# A helical minibinder against RecX

The starting design is a 63-residue minibinder with three helices. Its target is the regulatory protein RecX from a Bacteroidales bacterium.

Target sequence: MILNRALTLEKAIQRAQFLCARQERCSYDIMVKLQQWQIPTKDIEKIIANLLENNFINNERYANMFARDKSRFNKWGPIKIAQALRAKRIPEIIIKESIGGLELKEDDCALIYILNKKASSIKAKSPSDLKAKLIRFGVSRGFEYGRVIEIINKYYGEIFE

Starting binder: MRDDRETERDRYQKIVQQLASAGYAGMSPSELQQKLDEIFRRSSSSSDDDDDIELFERFLRRR

This is the structural model for those sequences.
């Protein structure tokens, strides 16, 4: 294939800055885009440094927004959020801080919401079958097993006893 | 009530200022910002980065 439009370093920076201005991005997501554009590794490092230096990207800012959005709009639990942030190579210290900002109140609201909704639609053979299905569902959404049990006991304890 | 849109607006304004400093199409920063806003208006759920880049680059090539 004849390439008559090789992407220059300056053009790649411009595209990356534009993407970051349109939507918050982390450094890993930009690196993947630059690889897809076939930018040499040496230039990728320069582009990422430019974006960081000029505050177009900031992994702490990204992680805080990501965790809040996934919890609030997608009802993800902290384990699922952490797994997604790890896949984006966000440092564990930043992940813990971002999730710690949610744990007290936003986490409870999301878990209660999805369990109430699921409970109203489950076909269960017995109360113990219902409990097992709710536990599995809550854990599958990224909530800790112990936390799911606490919420179930709080809202559905009379049904299971 | 805190909103990350002011941070997004700040990054967007940096791009507009860089383009105006390069003398892009003879536009002032406010004219450039208005044109870019029209191109990307109401895009809250943007579907494809490559489409957005293509549209942006077409705008940059027009005179």
């Amino acid at each position: 294939m004849i390439l008559n439009r090789a992407l220059t370093l300056e053009k790649a920076i411009q595209r990356a800055q534009f993407l970051c201005a349109r939507q918050e991005r982390c450094s890993y997501d930009i690196m993947v885009k630059l690889q897809q554009w076939q930018i040499p590794t040496k230039d990728i490092e320069k582009i990422i440094a430019n974006l960081l230096e000029n505050n177009f990207i900031n992994n702490e800012r990204y992680a805080n927004m990501f965790a809040r959005d996934k919890s609030r709009f997608n009802k993800w639990g902290p384990i699922k959020i952490a797994q997604a942030l790890r896949a984006k190579r966000i440092p564990e210290i930043i992940i813990k801080e971002s999730i710690g900002g949610l744990e007290l109140k936003e986490d409870d609201c999301a878990l209660i919401y999805i369990l109430n909704k699921k409970a109203s639609s489950i076909k269960a053979k017995s109360p113990s079958d219902l409990k097992a299905k709710l536990i599995r569902f809550g854990v599958s959404r990224g909530f800790e097993y112990g936390r799911v049990i606490e919420i179930i006991n709080k809202y559905y304890g009379e049904i299971f006893e | 009530m805190r909103d990350d849109r002011e941070t997004e607006r700040d990054r967007y304004q940096k791009i507009v200022q860089q383009l105006a400093s390069a003398g892009y199409a003879g536009m002032s920063p406010s004219e450039l910002q208005q044109k870019l806003d029209e191109i990307f208006r109401r895009s809250s759920s943007s579907s494809d980065d490559d489409d957005d880049i293509e549209l942006f680059e077409r705008f940059l090539r027009r005179r």

Helix 1 of the binder lies against the target's Gln17, Cys20, Glu24, Asn54 and Phe56. Helices 2 and 3 gather around the target's Phe18, with acidic side chains reaching its Arg15, Arg25 and Lys33. All structures and binding changes here are computed, and none is confirmed by measurement. Each mutant is compared with the parent, the best design up to that point.

## Helix 3 and the target's Phe18 region

For Asp52→Ala, predicted affinity improves. The binder's Asp52 rests against the target's Phe18, and alanine touches both Phe18 and Arg22. The binder's Ile53 loses contact with Phe18, but its Ser46 backbone and Asp49 gain a hydrogen bond and a salt bridge, respectively, to Arg22. A small nonpolar group probably suits the aromatic ring better than a carboxylate does. This mutant becomes the parent.

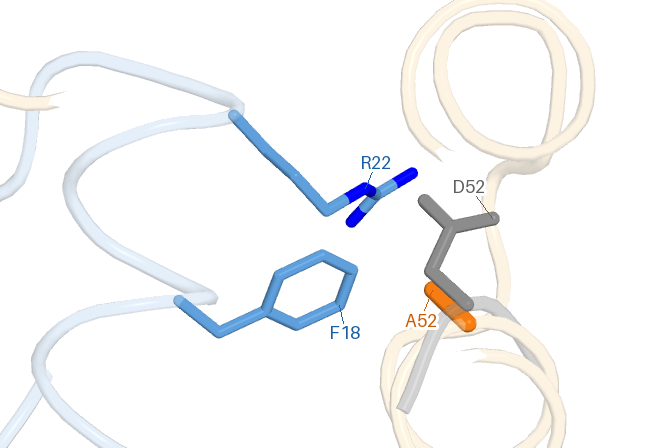
Asp52→Ala beside the target's Phe18 and Arg22, with the old side chain gray, the new one orange and target residues blue. Dashes in these pictures mark polar contacts in a single prediction; the text counts only contacts that most of the models share.

Asp49→Phe gives a much worse predicted binder. The binder's aspartate touches the target's Leu19 and forms salt bridges with its Arg22, Arg25 and Lys33. With phenylalanine, no reliable pose emerges, plausibly because a bulky, neutral ring cannot satisfy this positive cluster.

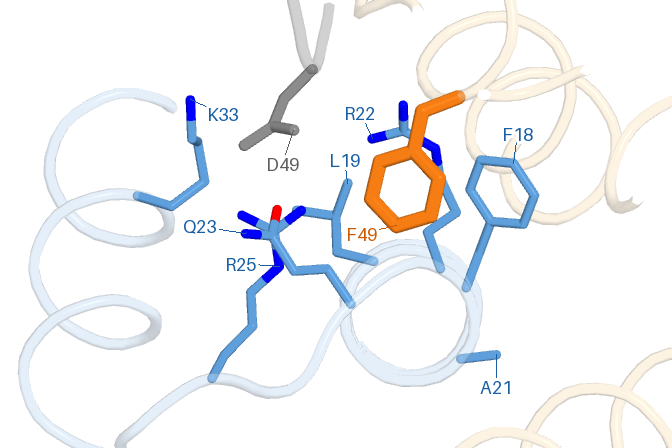
Asp49→Phe laid onto the parent's pose, near the target's Arg22, Arg25 and Lys33.

## Helix 1 and the target's backbone

Arg11→Phe seems, in the model, to hurt binding. The binder's arginine hydrogen-bonds to the backbone of the target's Cys20, forms a salt bridge with Glu24 and touches Ala21 and Phe56, though it lies near the like-charged Arg61. Phenylalanine offers no hydrogen-bond donor, and the mutant cannot be placed with confidence.

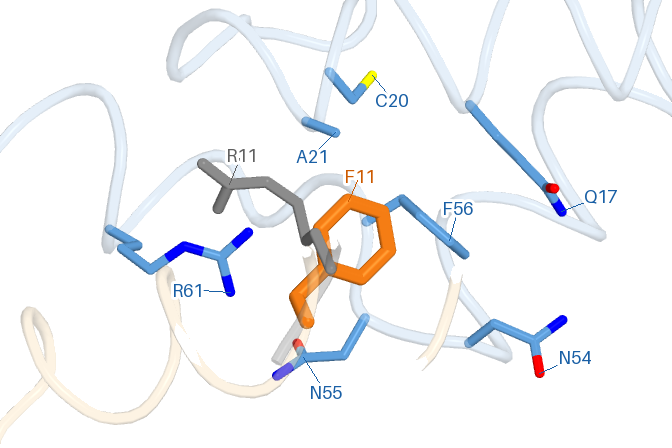
Arg11→Phe laid onto the parent's pose, near the target's Cys20, Ala21 and Phe56.

With Arg11→Gln, the target is expected to be held about equally tightly. Glutamine gives up the bonds to the target's Cys20 and Glu24, but still touches its Phe56 and hydrogen-bonds to that residue's backbone. A flexible polar side chain can apparently do without the charge. The parent keeps arginine.

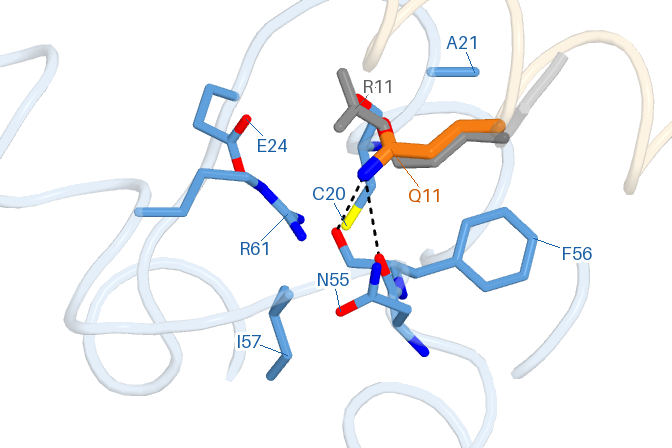
Arg11→Gln near the target's Cys20, Glu24 and Phe56.

Relative to the parent, Lys14→Arg is predicted to bind far better. The binder's lysine touches the target's Phe56 and hydrogen-bonds to the Asn54 backbone. Arginine bonds to the Asn55 backbone instead, despite the nearby positive Arg61.

The binder's Arg11 and Tyr12 also make new contacts with the target's Ala21, while its Asp4 leaves Arg68 and its Thr7 leaves Arg61. Arginine's reach and broad hydrogen-bonding tip may let helix 1 settle differently. The replacement is carried forward.

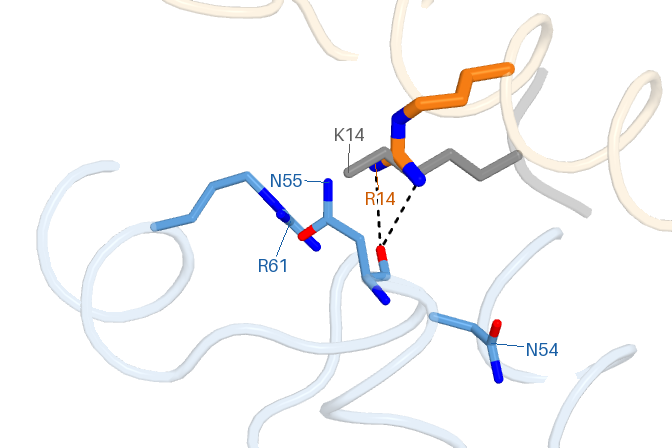
Lys14→Arg near the target's Asn54, Asn55 and Arg61, with the old binder laid onto the new pose.

## Position 52 and the target's Phe18

The next replacement is Ala52→Phe, and predicted binding declines sharply. The new ring touches the target's Phe18 and Arg22, as alanine does. However, the binder's Phe40 loses Phe18, its Asp49 loses the salt bridge to Lys33, and its Tyr24 loses a hydrogen bond to the Gln14 backbone. The extra bulk probably displaces its neighbours.

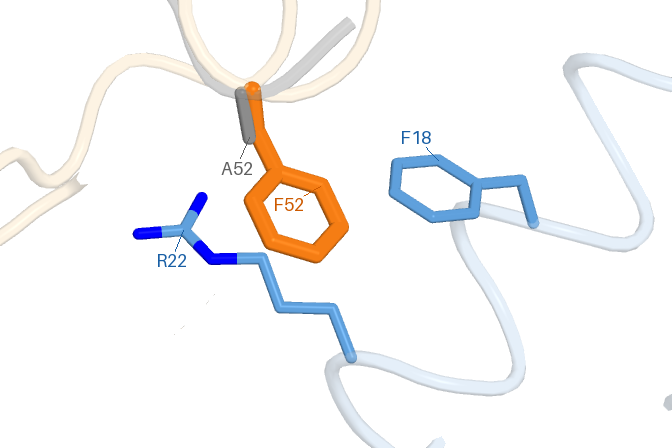
Ala52→Phe beside the target's Phe18 and Arg22.

## The edges around the target's Arg22 to Glu24

For Glu8→Leu, modelled affinity is compromised. The binder's Glu8, in helix 1, lies near the target's like-charged Glu24. Leucine removes that pairing and touches the target's Ala21, Arg22 and Gln23, but the pose shifts. The binder's Arg11 loses its hydrogen bond to the Ala21 backbone while gaining a salt bridge with Glu24. The added contacts may not repay the rearrangement.

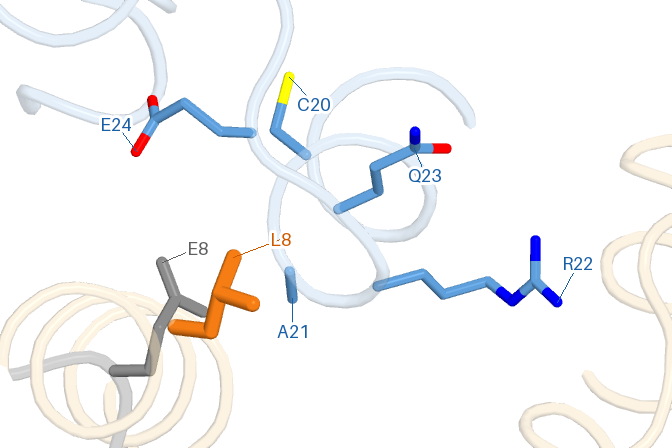
Glu8→Leu near the target's Ala21, Arg22 and Gln23, with the old binder laid onto the new pose.

Glu8→Asp brings essentially no change in predicted binding. The shorter acid no longer crowds the target's Glu24 and makes no lasting contact, so glutamate's length seems unimportant. The parent stands.

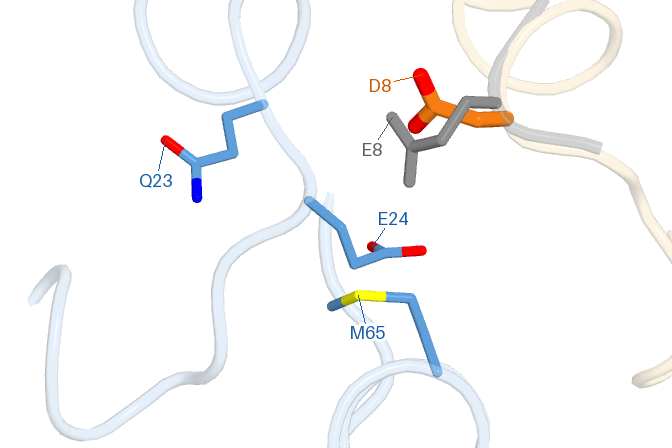
Glu8→Asp near the target's Gln23, Glu24 and Met65.

Ser46→Asp seems not to matter for computed binding. This binder loop serine only grazes the target's Arg22, and aspartate only grazes Arg22 and Gln23. No salt bridge forms, and the replacement is not kept.

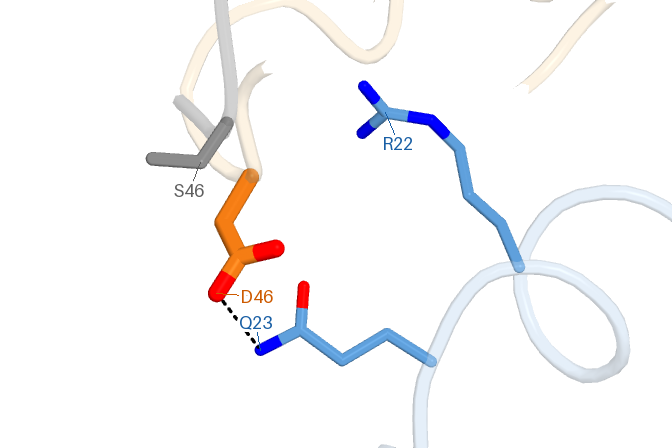
Ser46→Asp near the target's Arg22 and Gln23.

## The aromatic residues around the target's Phe18

Should Phe40→Lys be adopted, the target is expected to be held far more weakly. The binder's Phe40, in helix 2, covers the target's Phe18, Ala21 and Arg22. With lysine, the pose becomes uncertain, probably because a nonpolar surface is lost and a positive charge arrives beside an arginine.

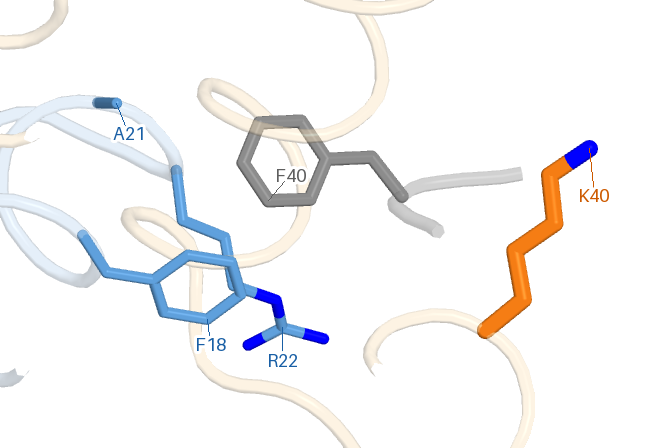
Phe40→Lys laid onto the parent's pose, near the target's Phe18, Ala21 and Arg22.

Compared with the parent, the binder's Phe56→Tyr probably binds better, by prediction. Both rings lean on the target's Phe18 from helix 3. The binder's Tyr24 trades a hydrogen bond to the target's Gln14 backbone for one to Gln17, and its Leu19 leaves the target's Phe56. The new hydroxyl has no evident target partner, so the contacts do not clearly explain the gain. This mutant becomes the parent.

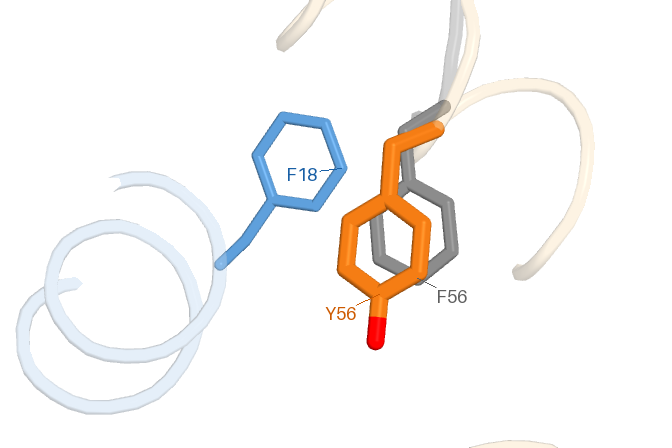
The binder's Phe56→Tyr beside the target's Phe18.

## The contact face of helix 1

When Arg14→Ser is made, modelled binding falls steeply. Serine touches the target's Phe56 but lacks arginine's hydrogen bond to the Asn55 backbone, presumably being too short. The binder's Tyr12, Ile15 and Gln18 lose contacts with the target's Ala21, Cys20 and Asn54, respectively, while its Asp4 and Thr7 return to Arg68 and Arg61.

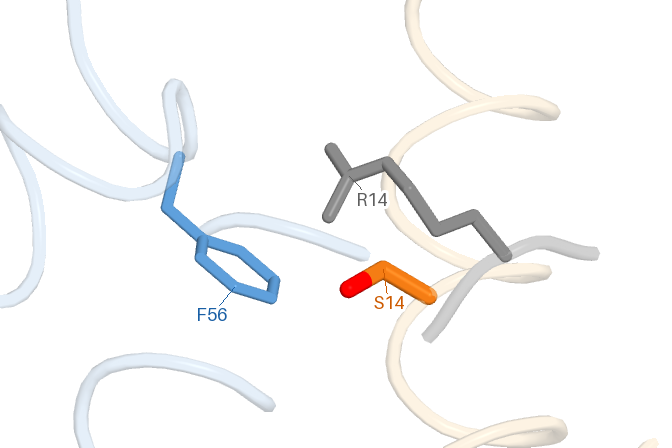
Arg14→Ser near the target's Phe56, with the old binder laid onto the new pose.

For Arg11→Trp, predicted affinity is severely compromised. In this parent, the binder's arginine bonds to the target's Cys20 backbone and touches Gln23 and Glu24. Tryptophan lies against all three and Ala21, and hydrogen-bonds to Glu24. Yet the binder's Arg14 loses its bond to Asn55, and its Tyr24 loses its bond to Gln17. A rigid ring here seems to disturb interactions farther along the interface.

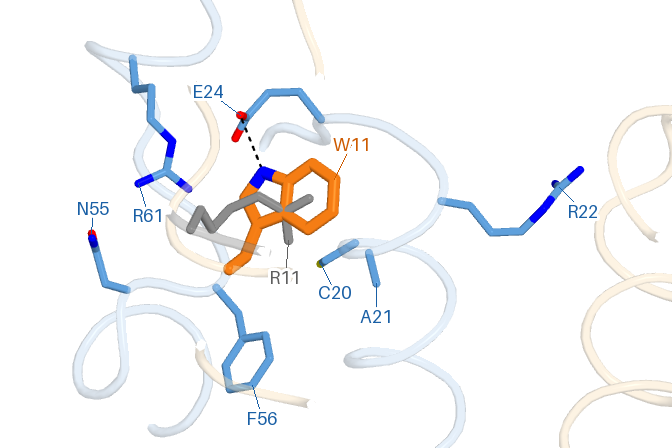
Arg11→Trp near the target's Cys20, Ala21 and Glu24, with the old binder laid onto the new pose.

Gln18→Arg yields a far worse binder in the model. The binder's glutamine hydrogen-bonds to the target's Asn54 backbone and rests against its Phe56. Arginine leaves no dependable pose. It may be too long for the site, or put too much positive charge beside the binder's Arg14.

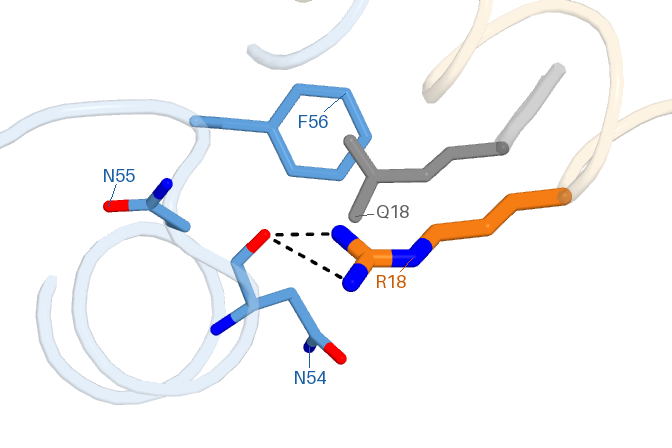
Gln18→Arg near the target's Asn54, Asn55 and Phe56.

Glu8→Gln seems to hurt predicted binding badly. The binder's glutamate touches the target's Met65 in this parent. Glutamine instead hydrogen-bonds to the target's Arg22 backbone, and the binder's Ile39 gains contact with Phe18. These contacts do not explain the decline. Taken with leucine and aspartate, the result suggests that negative charge matters here.

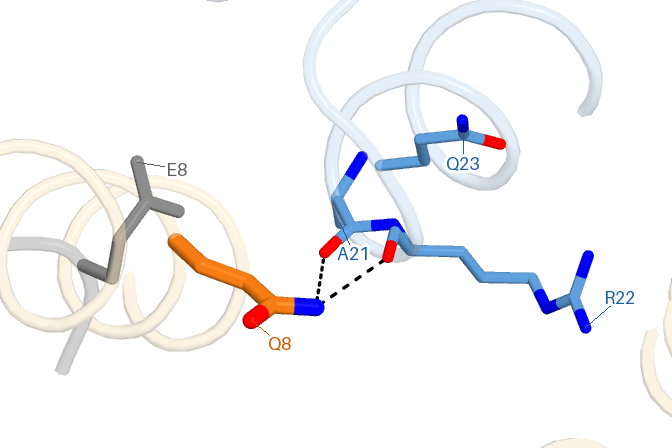
Glu8→Gln near the target's Ala21, Arg22 and Gln23, with the old binder laid onto the new pose.

## The loop before helix 3

With Ser47→Thr, the target is expected to be held about as tightly as before. The binder's serine just brushes the target's Arg22, and threonine has no persistent contact. The added methyl group apparently has little to act on, and serine stays.

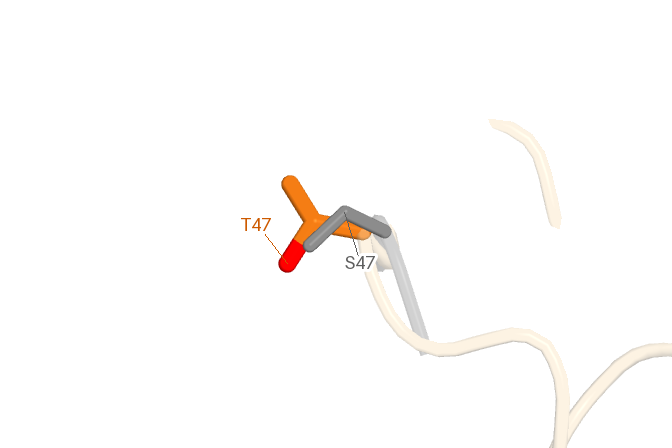
Ser47→Thr, with no target residue close enough to be drawn.

## Position 14 and the target's Asn54 to Phe56

Relative to the parent, Arg14→Gln is predicted to bind far worse. Glutamine replaces the hydrogen bond to the target's Asn55 backbone with one to Asn54 and touches Phe56, as lysine does. The pose shifts, and the binder's Tyr12 and Ile15 leave the target's Ala21 and Cys20. Since lysine also falls short, arginine's advantage probably lies in its geometry and not in charge alone.

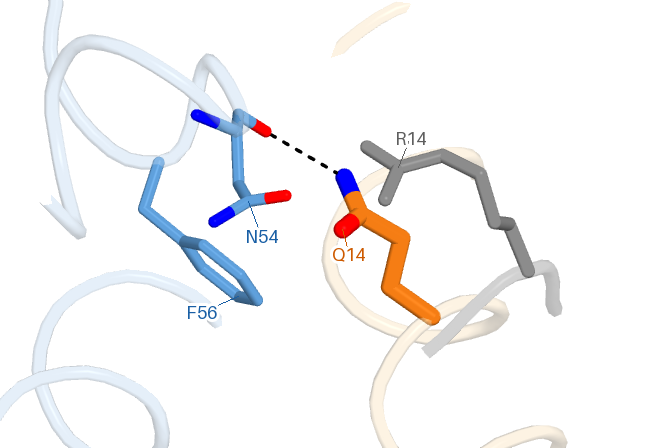
Arg14→Gln near the target's Asn54 and Phe56, with the old binder laid onto the new pose.

## The interface as a whole

The best design carries Lys14→Arg, Asp52→Ala and Phe56→Tyr. It is predicted to bind far better than the start, with a confidently modelled interface.

Final binder: MRDDRETERDRYQRIVQQLASAGYAGMSPSELQQKLDEIFRRSSSSSDDDDAIELYERFLRRR

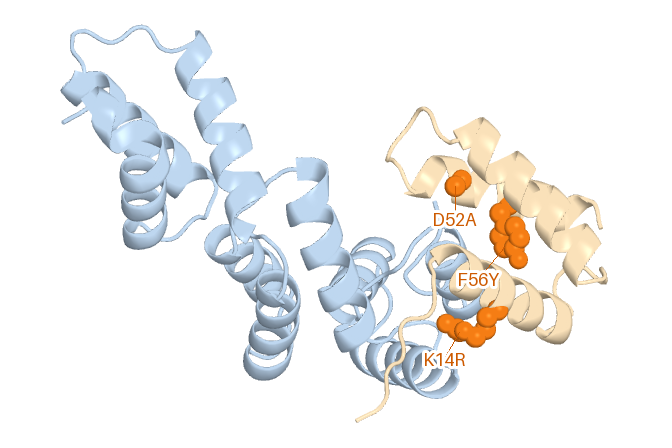
The final complex, with the target pale blue, the binder pale orange and the side chains that differ from the start as orange spheres.

Around the target's Phe18, the predictions favor a largely nonpolar enclosure: the binder's Phe40, a small Ala52, and tyrosine over phenylalanine at 56. Beside it, they favor Asp49 facing the target's Arg22, Arg25 and Lys33.

Along helix 1, they favor side chains that hydrogen-bond to the target's backbone: the binder's Arg14 to Asn55, Gln18 to Asn54, and arginine or glutamine at 11. Binder position 8 does best with an acid, while loop positions 46 and 47 tolerate the modest changes tried.

The predictions argue against aromatic rings at binder positions 11, 49 and 52, lysine at 40, arginine at 18, neutral residues at 8, and giving up arginine at 14.